# Editing a minibinder against thioredoxin from Ignavibacteriota

Target thioredoxin: MKLTAIKDSEFEREVLNAGGLVIANLWAPWSRPSRIALSILEQIGDRHAADLKIVTVNVDKNEKTAKDFGVNKIPTLLFFEGGKLVDRAHGISSLKYLEARINLLISAPASPAMIPQFQSP

Starting binder: GLEITYEEKNDTSTLTVKYKNKNGKKVTVTLAYPKGEEAKDELDTMRKVRKVLSDSGYDEKTIIAVMQAFSDKGIKPKEIKVIKSINQ

Structure prediction before any mutation:
Amino acid sequence: MKLTAIKDSEFEREVLNAGGLVIANLWAPWSRPSRIALSILEQIGDRHAADLKIVTVNVDKNEKTAKDFGVNKIPTLLFFEGGKLVDRAHGISSLKYLEARINLLISAPASPAMIPQFQSP
Amino acid sequence: GLEITYEEKNDTSTLTVKYKNKNGKKVTVTLAYPKGEEAKDELDTMRKVRKVLSDSGYDEKTIIAVMQAFSDKGIKPKEIKVIKSINQ
């Protein structure tokens, strides 16, 4: 699956106003680790296409997103749920646990506090 | 392929990148930077590397190749200068 490349000007529409779980991958062509991260994310996107949106931001050409979220090195993954930043992962080594992290975030909407069940106060 | 060499002499480090561009022409780029000074921000360093190479007239493929060489070595200098024909 090819990941959707977005510009800084598209970030609000494609990430913040998107429903569900969105991963924004900040990368650059000169960063070998961030290119490896793209390949890993393409495979994960294939396995989770129904539950996950993945976008990429080339920080060489789009400086605002990296600045807005305090990103100083790449690769960096920003995790948004319902437009809210809920997690971040830095560096290639953080991708070892990425699919487990995604699975936890996909199941998080079943929080007991969000289910309309009442136990007597 | 891409050939990278690194040299340190006194207080100055140099990184040399050699490769054959898409036209088959051999390209050699040498950059010098002060020993020991390090930027906090990898992205800020790479913007500076791009600027000095762009100002010197190198094409995008060369710029990316050199930036990748810095990234691969983990080199984050505060100041960088292109040294044309340093090995004349």
């Amino acid at each position: 699956m090819k990941l959707t490349a977005i510009k800084d000007s598209e970030f609000e529409r494609e990430v913040l106003n998107a429903g569900g779980l969105v991963i924004a991958n900040l990368w650059a062509p000169w960063s070998r680790p961030s290119r490896i991260a793209l390949s890993i994310l393409e495979q994960i996107g294939d396995r989770h296409a129904a539950d996950l949106k993945i976008v990429t931001v080339n920080v060489d050409k789009n400086e605002k997103t990296a600045k807005d979220f305090g990103v100083n090195k790449i690769p960096t993954l920003l995790f948004f749920e319902g437009g809210k930043l809920v997690d971040r992962a830095h560096g290639i080594s953080s991708l070892k646990y990425l699919e487990a992290r995604i699975n936890l975030l996909i199941s998080a909407p079943a929080s007991p506090a969000m289910i309309p069940q009442f136990q007597s106060p | 392929g891409l050939e990278i060499t690194y040299e340190e002499k006194n207080d100055t480090s140099t990184l040399t990148v050699k490769y054959k561009n898409k036209n088959g022409k051999k390209v050699t780029v040498t950059l010098a930077y002060p020993k020991g000074e390090e930027a906090k921000d990898e992205l800020d360093t790479m913007r500076k590397v791009r600027k000095v190479l762009s100002d010197s007239g190198y094409d995008e493929k060369t710029i990316i190749a050199v930036m990748q060489a810095f990234s691969d070595k983990g080199i984050k200098p505060k100041e960088i200068k292109v040294i044309k024909s340093i090995n004349q």

Every structure and outcome here is a model prediction, not an experimental result.

## R47G

Model output for R47G shows essentially unaltered binding. In the binder's first helix, Arg47 packs against target Glu63 and forms a salt bridge with it, whereas glycine makes no lasting contact. The bridge therefore appears dispensable. The starting binder remains the parent sequence, the best so far and the base for further edits.

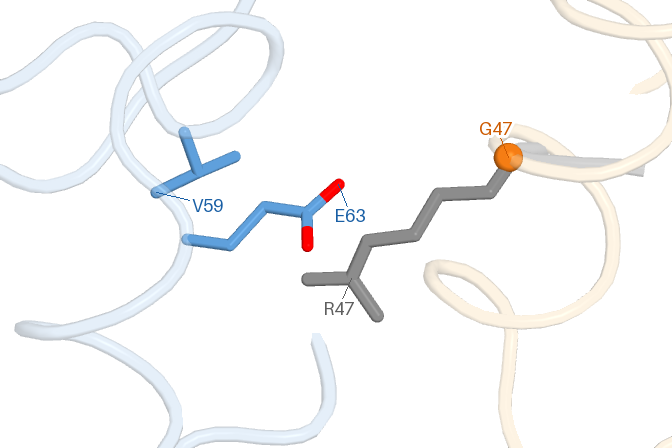
R47G near target Val59 and Glu63, with the old side chain gray, the new one orange and target residues blue. Here and below, any dashes link polar atoms that lie close in one sampled model; the text counts only contacts that most of the models share.

## D41Y+E42V+M67V

D41Y+E42V+M67V likely makes a far looser binder than the parent sequence. Originally, loop residue Asp41 touches target Asn72, and Met67 in the second helix rests on target Trp30. Glu42 packs against target Trp30 and Lys73 and hydrogen-bonds to the backbone of target Asn72 and Ile74. The mutant cannot be placed reliably, so no single edit can be blamed, and it is dropped.

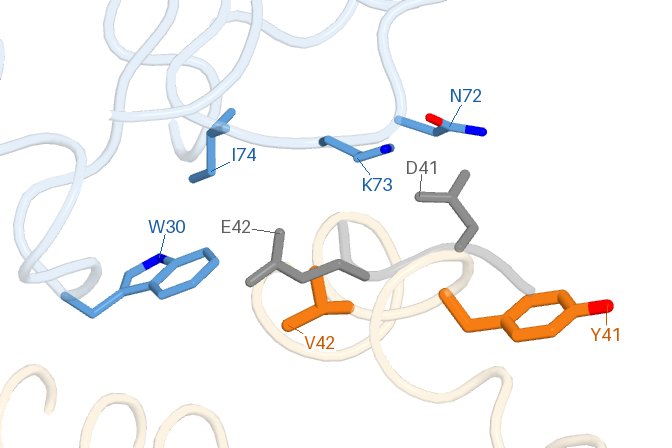
E42V and D41Y beside target Trp30, Asn72, Lys73 and Ile74.

## E42G+R47N+S71N

For E42G+R47N+S71N, the computed result is a loss of binding relative to the parent sequence. Gly42 only grazes target Asn72. Asn47 touches target Glu63 without a salt bridge, and Asn71, like the serine before it, lies against target Trp30. Since Arg47 seems dispensable, the lost contacts at position 42 are a plausible cause, though not isolated. These edits are not kept.

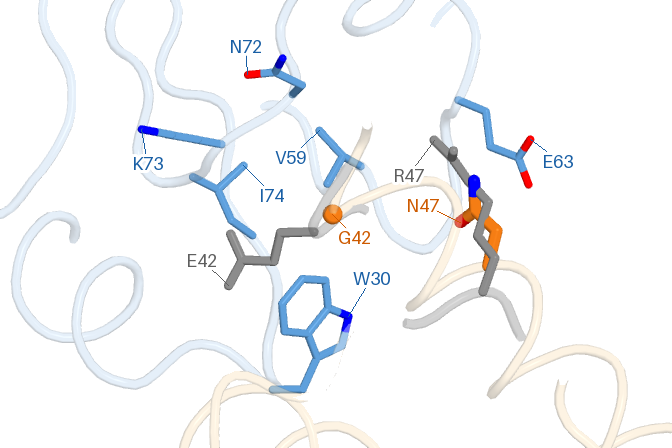
E42G and R47N with target Trp30, Glu63 and the Asn72–Ile74 loop.

## I64W

The I64W mutant is predicted to bind less strongly than the parent sequence and is set aside. Both side chains pack against target Pro29 and Trp30 from the second helix, but binder Glu42 loses its hydrogen bond to target Ile74. The bulky indole may shift how the binder sits.

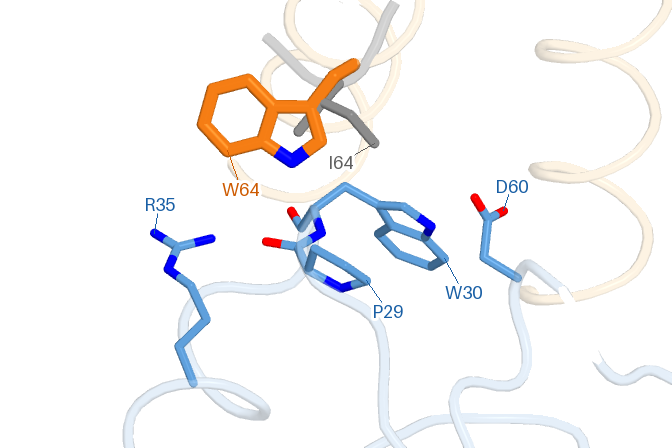
I64W with target Pro29, Trp30, Arg35 and Asp60.

## Q68L

With Q68L, the modelled binder grips the target worse, so glutamine stays. Leucine keeps the contact with target Trp30 and adds one with target Arg32, but cannot make Gln68's hydrogen bond to target Arg35. Binder Ile64 also slips off target Pro29. This position in the second helix seems to need a polar partner for the arginine.

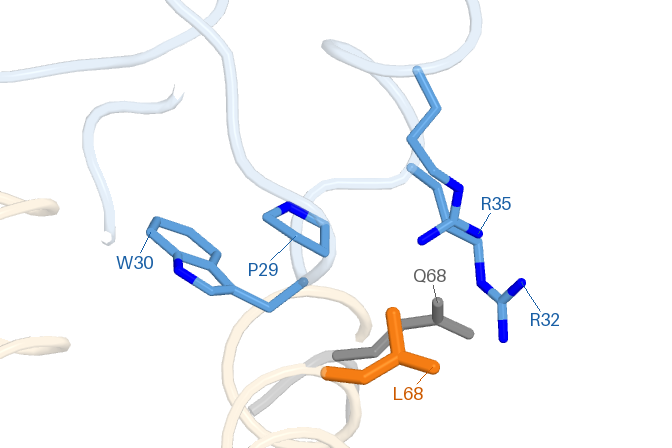
Q68L with target Pro29, Trp30, Arg32 and Arg35.

## M46L

The predicted effect of M46L on binding is unfavorable, and methionine is retained. Both residues reach target Trp30 from the first helix, but the mutant loses the hydrogen bond from binder Glu42 to target Ile74. Branched leucine may fit the ring less well than flexible methionine.

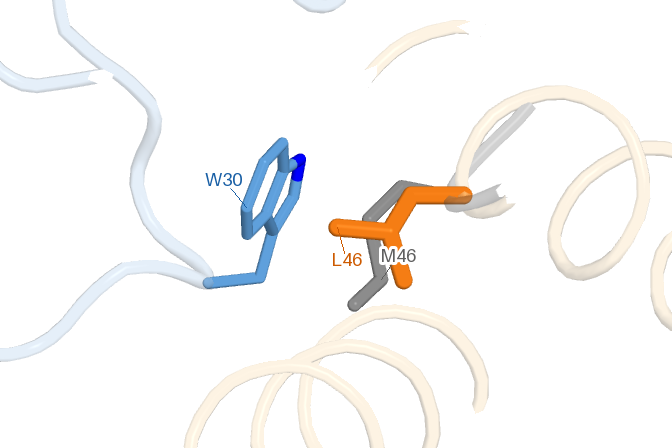
M46L beside target Trp30.

## R50W+I64A+D72L

Model output for R50W+I64A+D72L shows severely impaired binding. The edits remove two salt bridges, binder Arg50 to target Asp60 and binder Asp72 to target Arg32, and shorten the side chain covering target Pro29 and Trp30. No dependable binding arrangement emerges, and the three effects cannot be separated. The parent sequence stands.

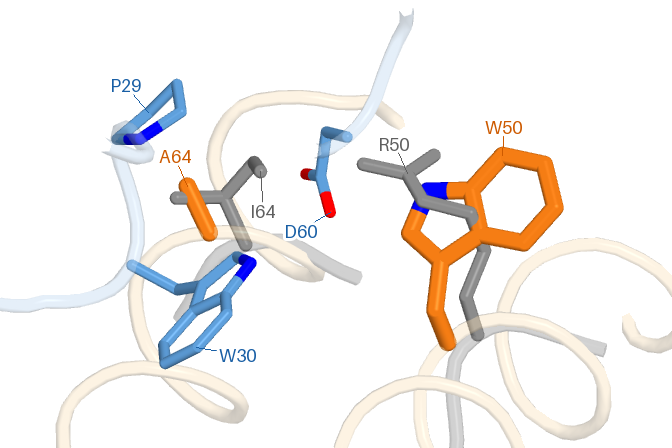
I64A and R50W, laid onto the parent's pose, with target Pro29, Trp30 and Asp60.

## T28E

T28E likely makes a tighter binder, and this mutant becomes the parent sequence. Position 28 lies in the binder's third strand, where neither threonine nor glutamate touches the target consistently. The contacts do not explain the gain.

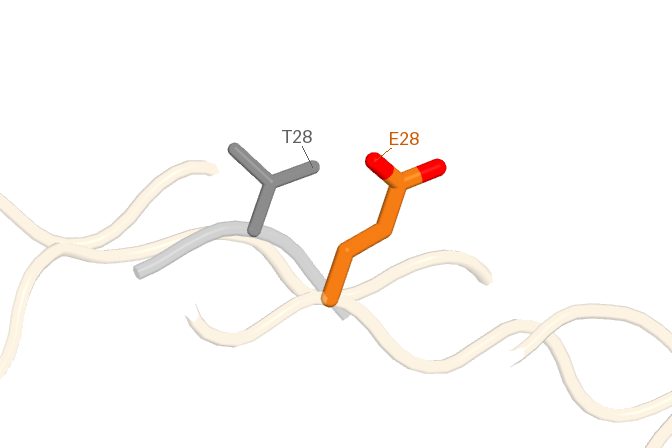
T28E, with no target residue close enough to draw.

## M67Q

For M67Q, the computed result is a gain in binding over the parent sequence, and the edit is carried forward. Glutamine keeps methionine's packing on target Trp30 and adds a hydrogen bond to target Asp60. Meanwhile, binder Glu42 and Leu43 lose their hydrogen bonds to the target's Asn72–Ile74 loop. An amide may suit a spot bordered by both an aromatic ring and a carboxylate.

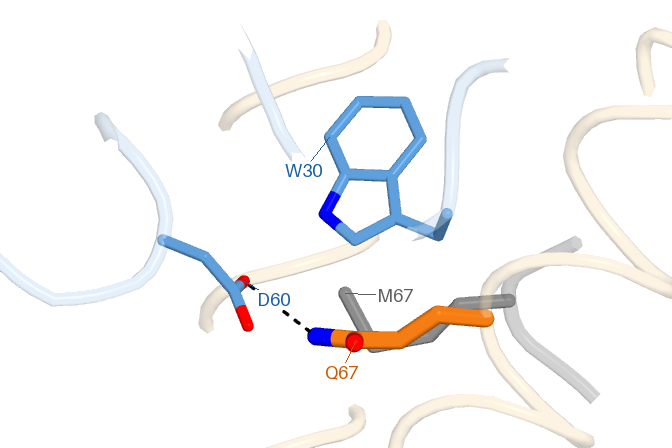
M67Q with target Trp30 and Asp60.

## E42Q

The E42Q mutant is predicted to bind far less strongly than the parent sequence and is not adopted. Glu42 now touches only target Trp30. Glutamine adds packing on target Lys73 and restores hydrogen bonds to the backbone of target Asn72 and Ile74, while binder Leu43 regains its backbone bond to that asparagine. Binder Arg50 no longer lies near the like-charged target Lys61, but Gln67 loses its bond to target Asp60. These mostly favorable-looking changes do not explain so large a drop.

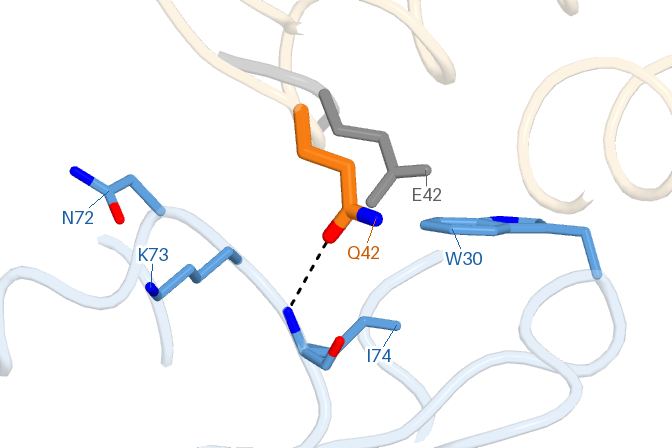
E42Q with target Trp30, Asn72, Lys73 and Ile74.

## V29I+E42Q+K76L

With V29I+E42Q+K76L, the modelled binder grips the target about as well as the parent sequence, which stays. The contacts change just as with E42Q alone. Binder positions 29, in the third strand, and 76, in a loop, have no stable target contact before or after. Together those edits seem to offset the penalty, perhaps indirectly through the fold.

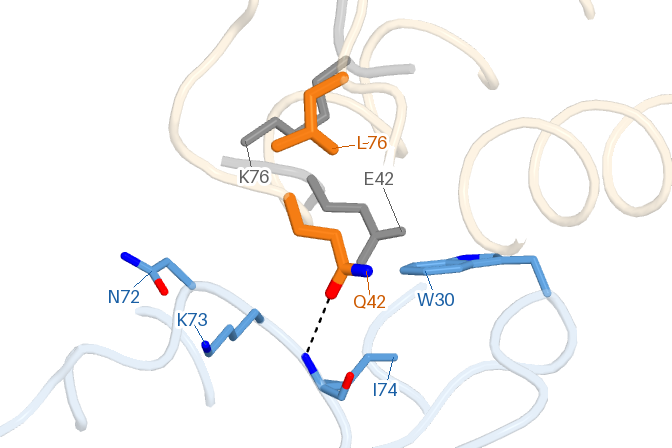
E42Q and K76L, with target Trp30, Asn72, Lys73 and Ile74 drawn.

## E42Q+K76L+I80L

The predicted effect of E42Q+K76L+I80L on binding is favorable, and all three edits enter the parent sequence. Gln42 again engages the target's Asn72–Ile74 loop, and binder Gln67 again loses its bond to target Asp60. This time binder Leu43 also packs against target Val71, which may help. Loop residues 76 and 80 stay off the interface. Given how E42Q fares alone, the gain belongs to the combination.

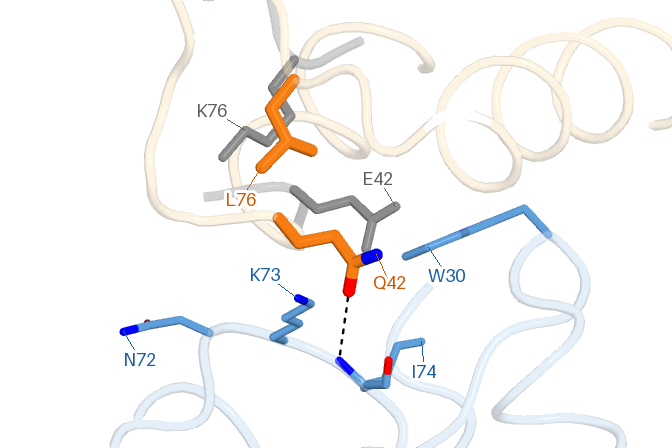
E42Q and K76L in the mutant with I80L, shown with target Trp30 and Asn72–Ile74.

## Q42Y+L43S+M46K

Model output for Q42Y+L43S+M46K shows greatly weakened binding, and the mutant is discarded. All three original residues contact target Trp30, and Leu43 also reaches target Val59, Val71, Asn72 and Ile74. The mutant finds no convincing position on the target. Putting a small hydroxyl and a charge into this largely nonpolar patch is a plausible cause, though tyrosine's bulk could also contribute.

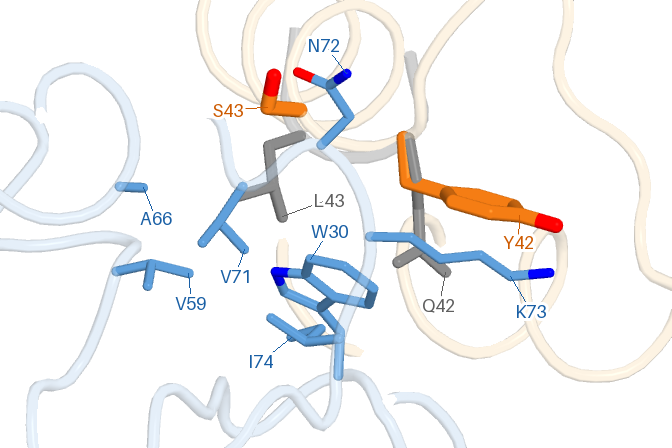
L43S and Q42Y, laid onto the parent's pose, with target Trp30, Val59 and Val71–Ile74.

## R50K

R50K likely leaves the binder neither tighter nor looser, so arginine stays. Arg50, in the first helix, forms a salt bridge with target Asp60, which lysine only brushes. That bridge seems to add little, at least while the positive charge is preserved.

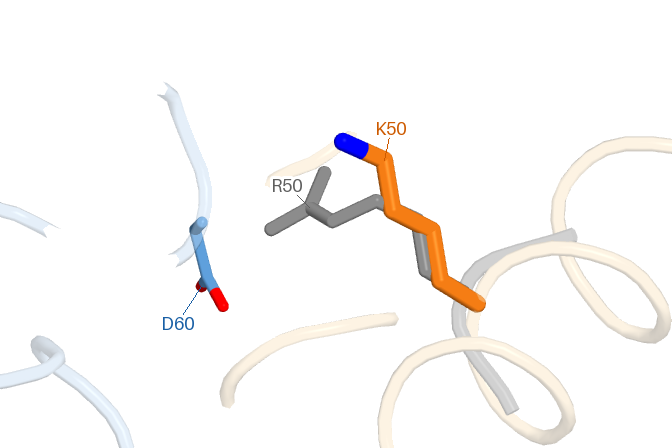
R50K beside target Asp60.

## M46Q

For M46Q, the computed result is weaker binding than the parent sequence, and the edit is dropped. Glutamine still lies against target Trp30, and binder Arg50 gains packing on target Asp60, but binder Leu43 loses touch with target Val71. With leucine also falling short, position 46 seems to favor a side chain both nonpolar and unbranched.

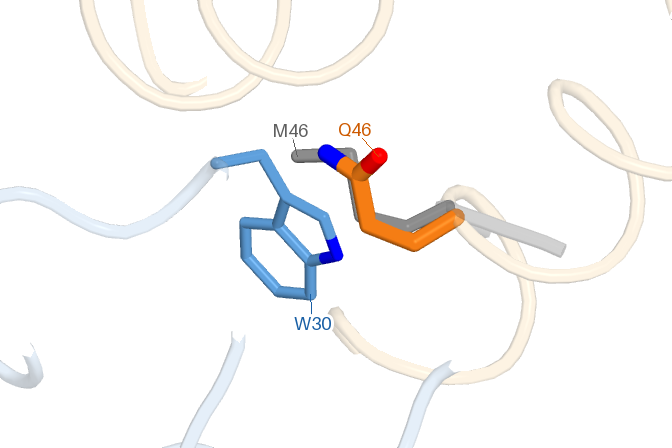
M46Q beside target Trp30.

## L43D+R47K+V66I

The L43D+R47K+V66I mutant is predicted to bind far less strongly than the parent sequence, yields no trustworthy complex and is not kept. Arg47 had paired with target Glu63 while lying near the like-charged target Lys67, and binder Val66 had no lasting target contact. Aspartate puts a charge where Leu43 packed among nonpolar target residues. That is the likeliest cause, although the edit is not tested alone.

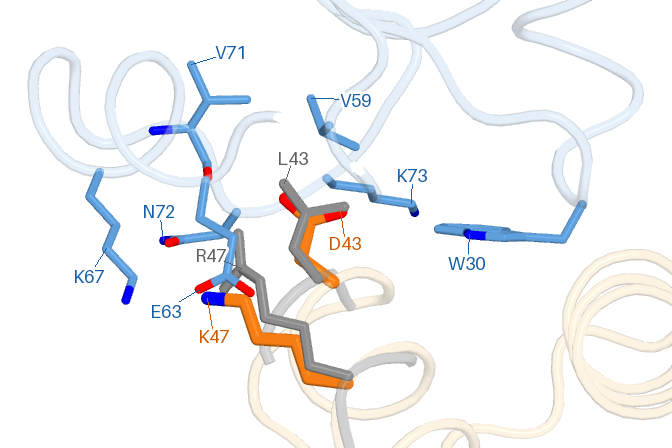
L43D and R47K, laid onto the parent's pose, with target Trp30, Val59, Glu63, Lys67 and Val71–Lys73.

## The final design and what the target wants

The best design carries T28E+E42Q+M67Q+K76L+I80L. It is predicted to bind far better than the starting binder, with a confidently modelled interface.

Final binder: GLEITYEEKNDTSTLTVKYKNKNGKKVEVTLAYPKGEEAKDQLDTMRKVRKVLSDSGYDEKTIIAVQQAFSDKGILPKELKVIKSINQ

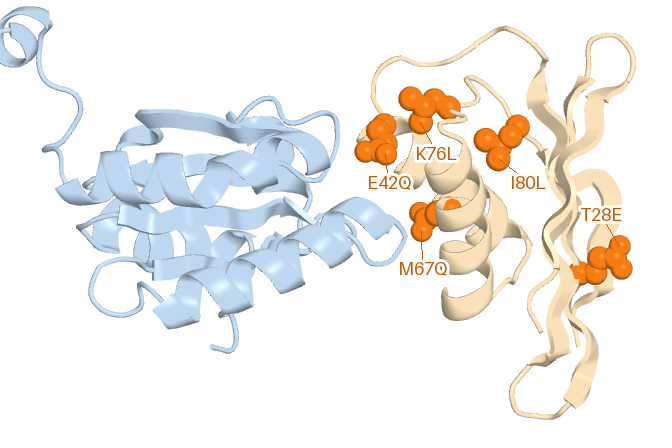
The final complex, with the target pale blue, the binder pale orange and the side chains that differ from the start as orange spheres.

The predictions favor two helices closing around target Trp30, which is touched by binder residues 42, 43, 46, 64, 67, 68 and 71. The nonpolar center is best served, among the residues tried, by leucine at 43, methionine at 46 and isoleucine at 64.

Around it, the models favor amides: Gln68 bonding to target Arg35, and Gln67 against target Trp30, although its bond to target Asp60 does not persist. Gln42 bonds to the target's Asn72–Ile74 backbone, but comes out ahead only alongside K76L and I80L. Like T28E, these two show that positions off the interface can matter. The salt bridges from binder Arg47 and Arg50 each look dispensable, while that from Asp72 to target Arg32 is never tested alone.

The predictions argue against tryptophan at 64, leucine at 68, and leucine or glutamine at 46. Less certainly, since the evidence comes from combined edits, they advise against stripping the side chain from 42 or placing a polar or charged residue at 43.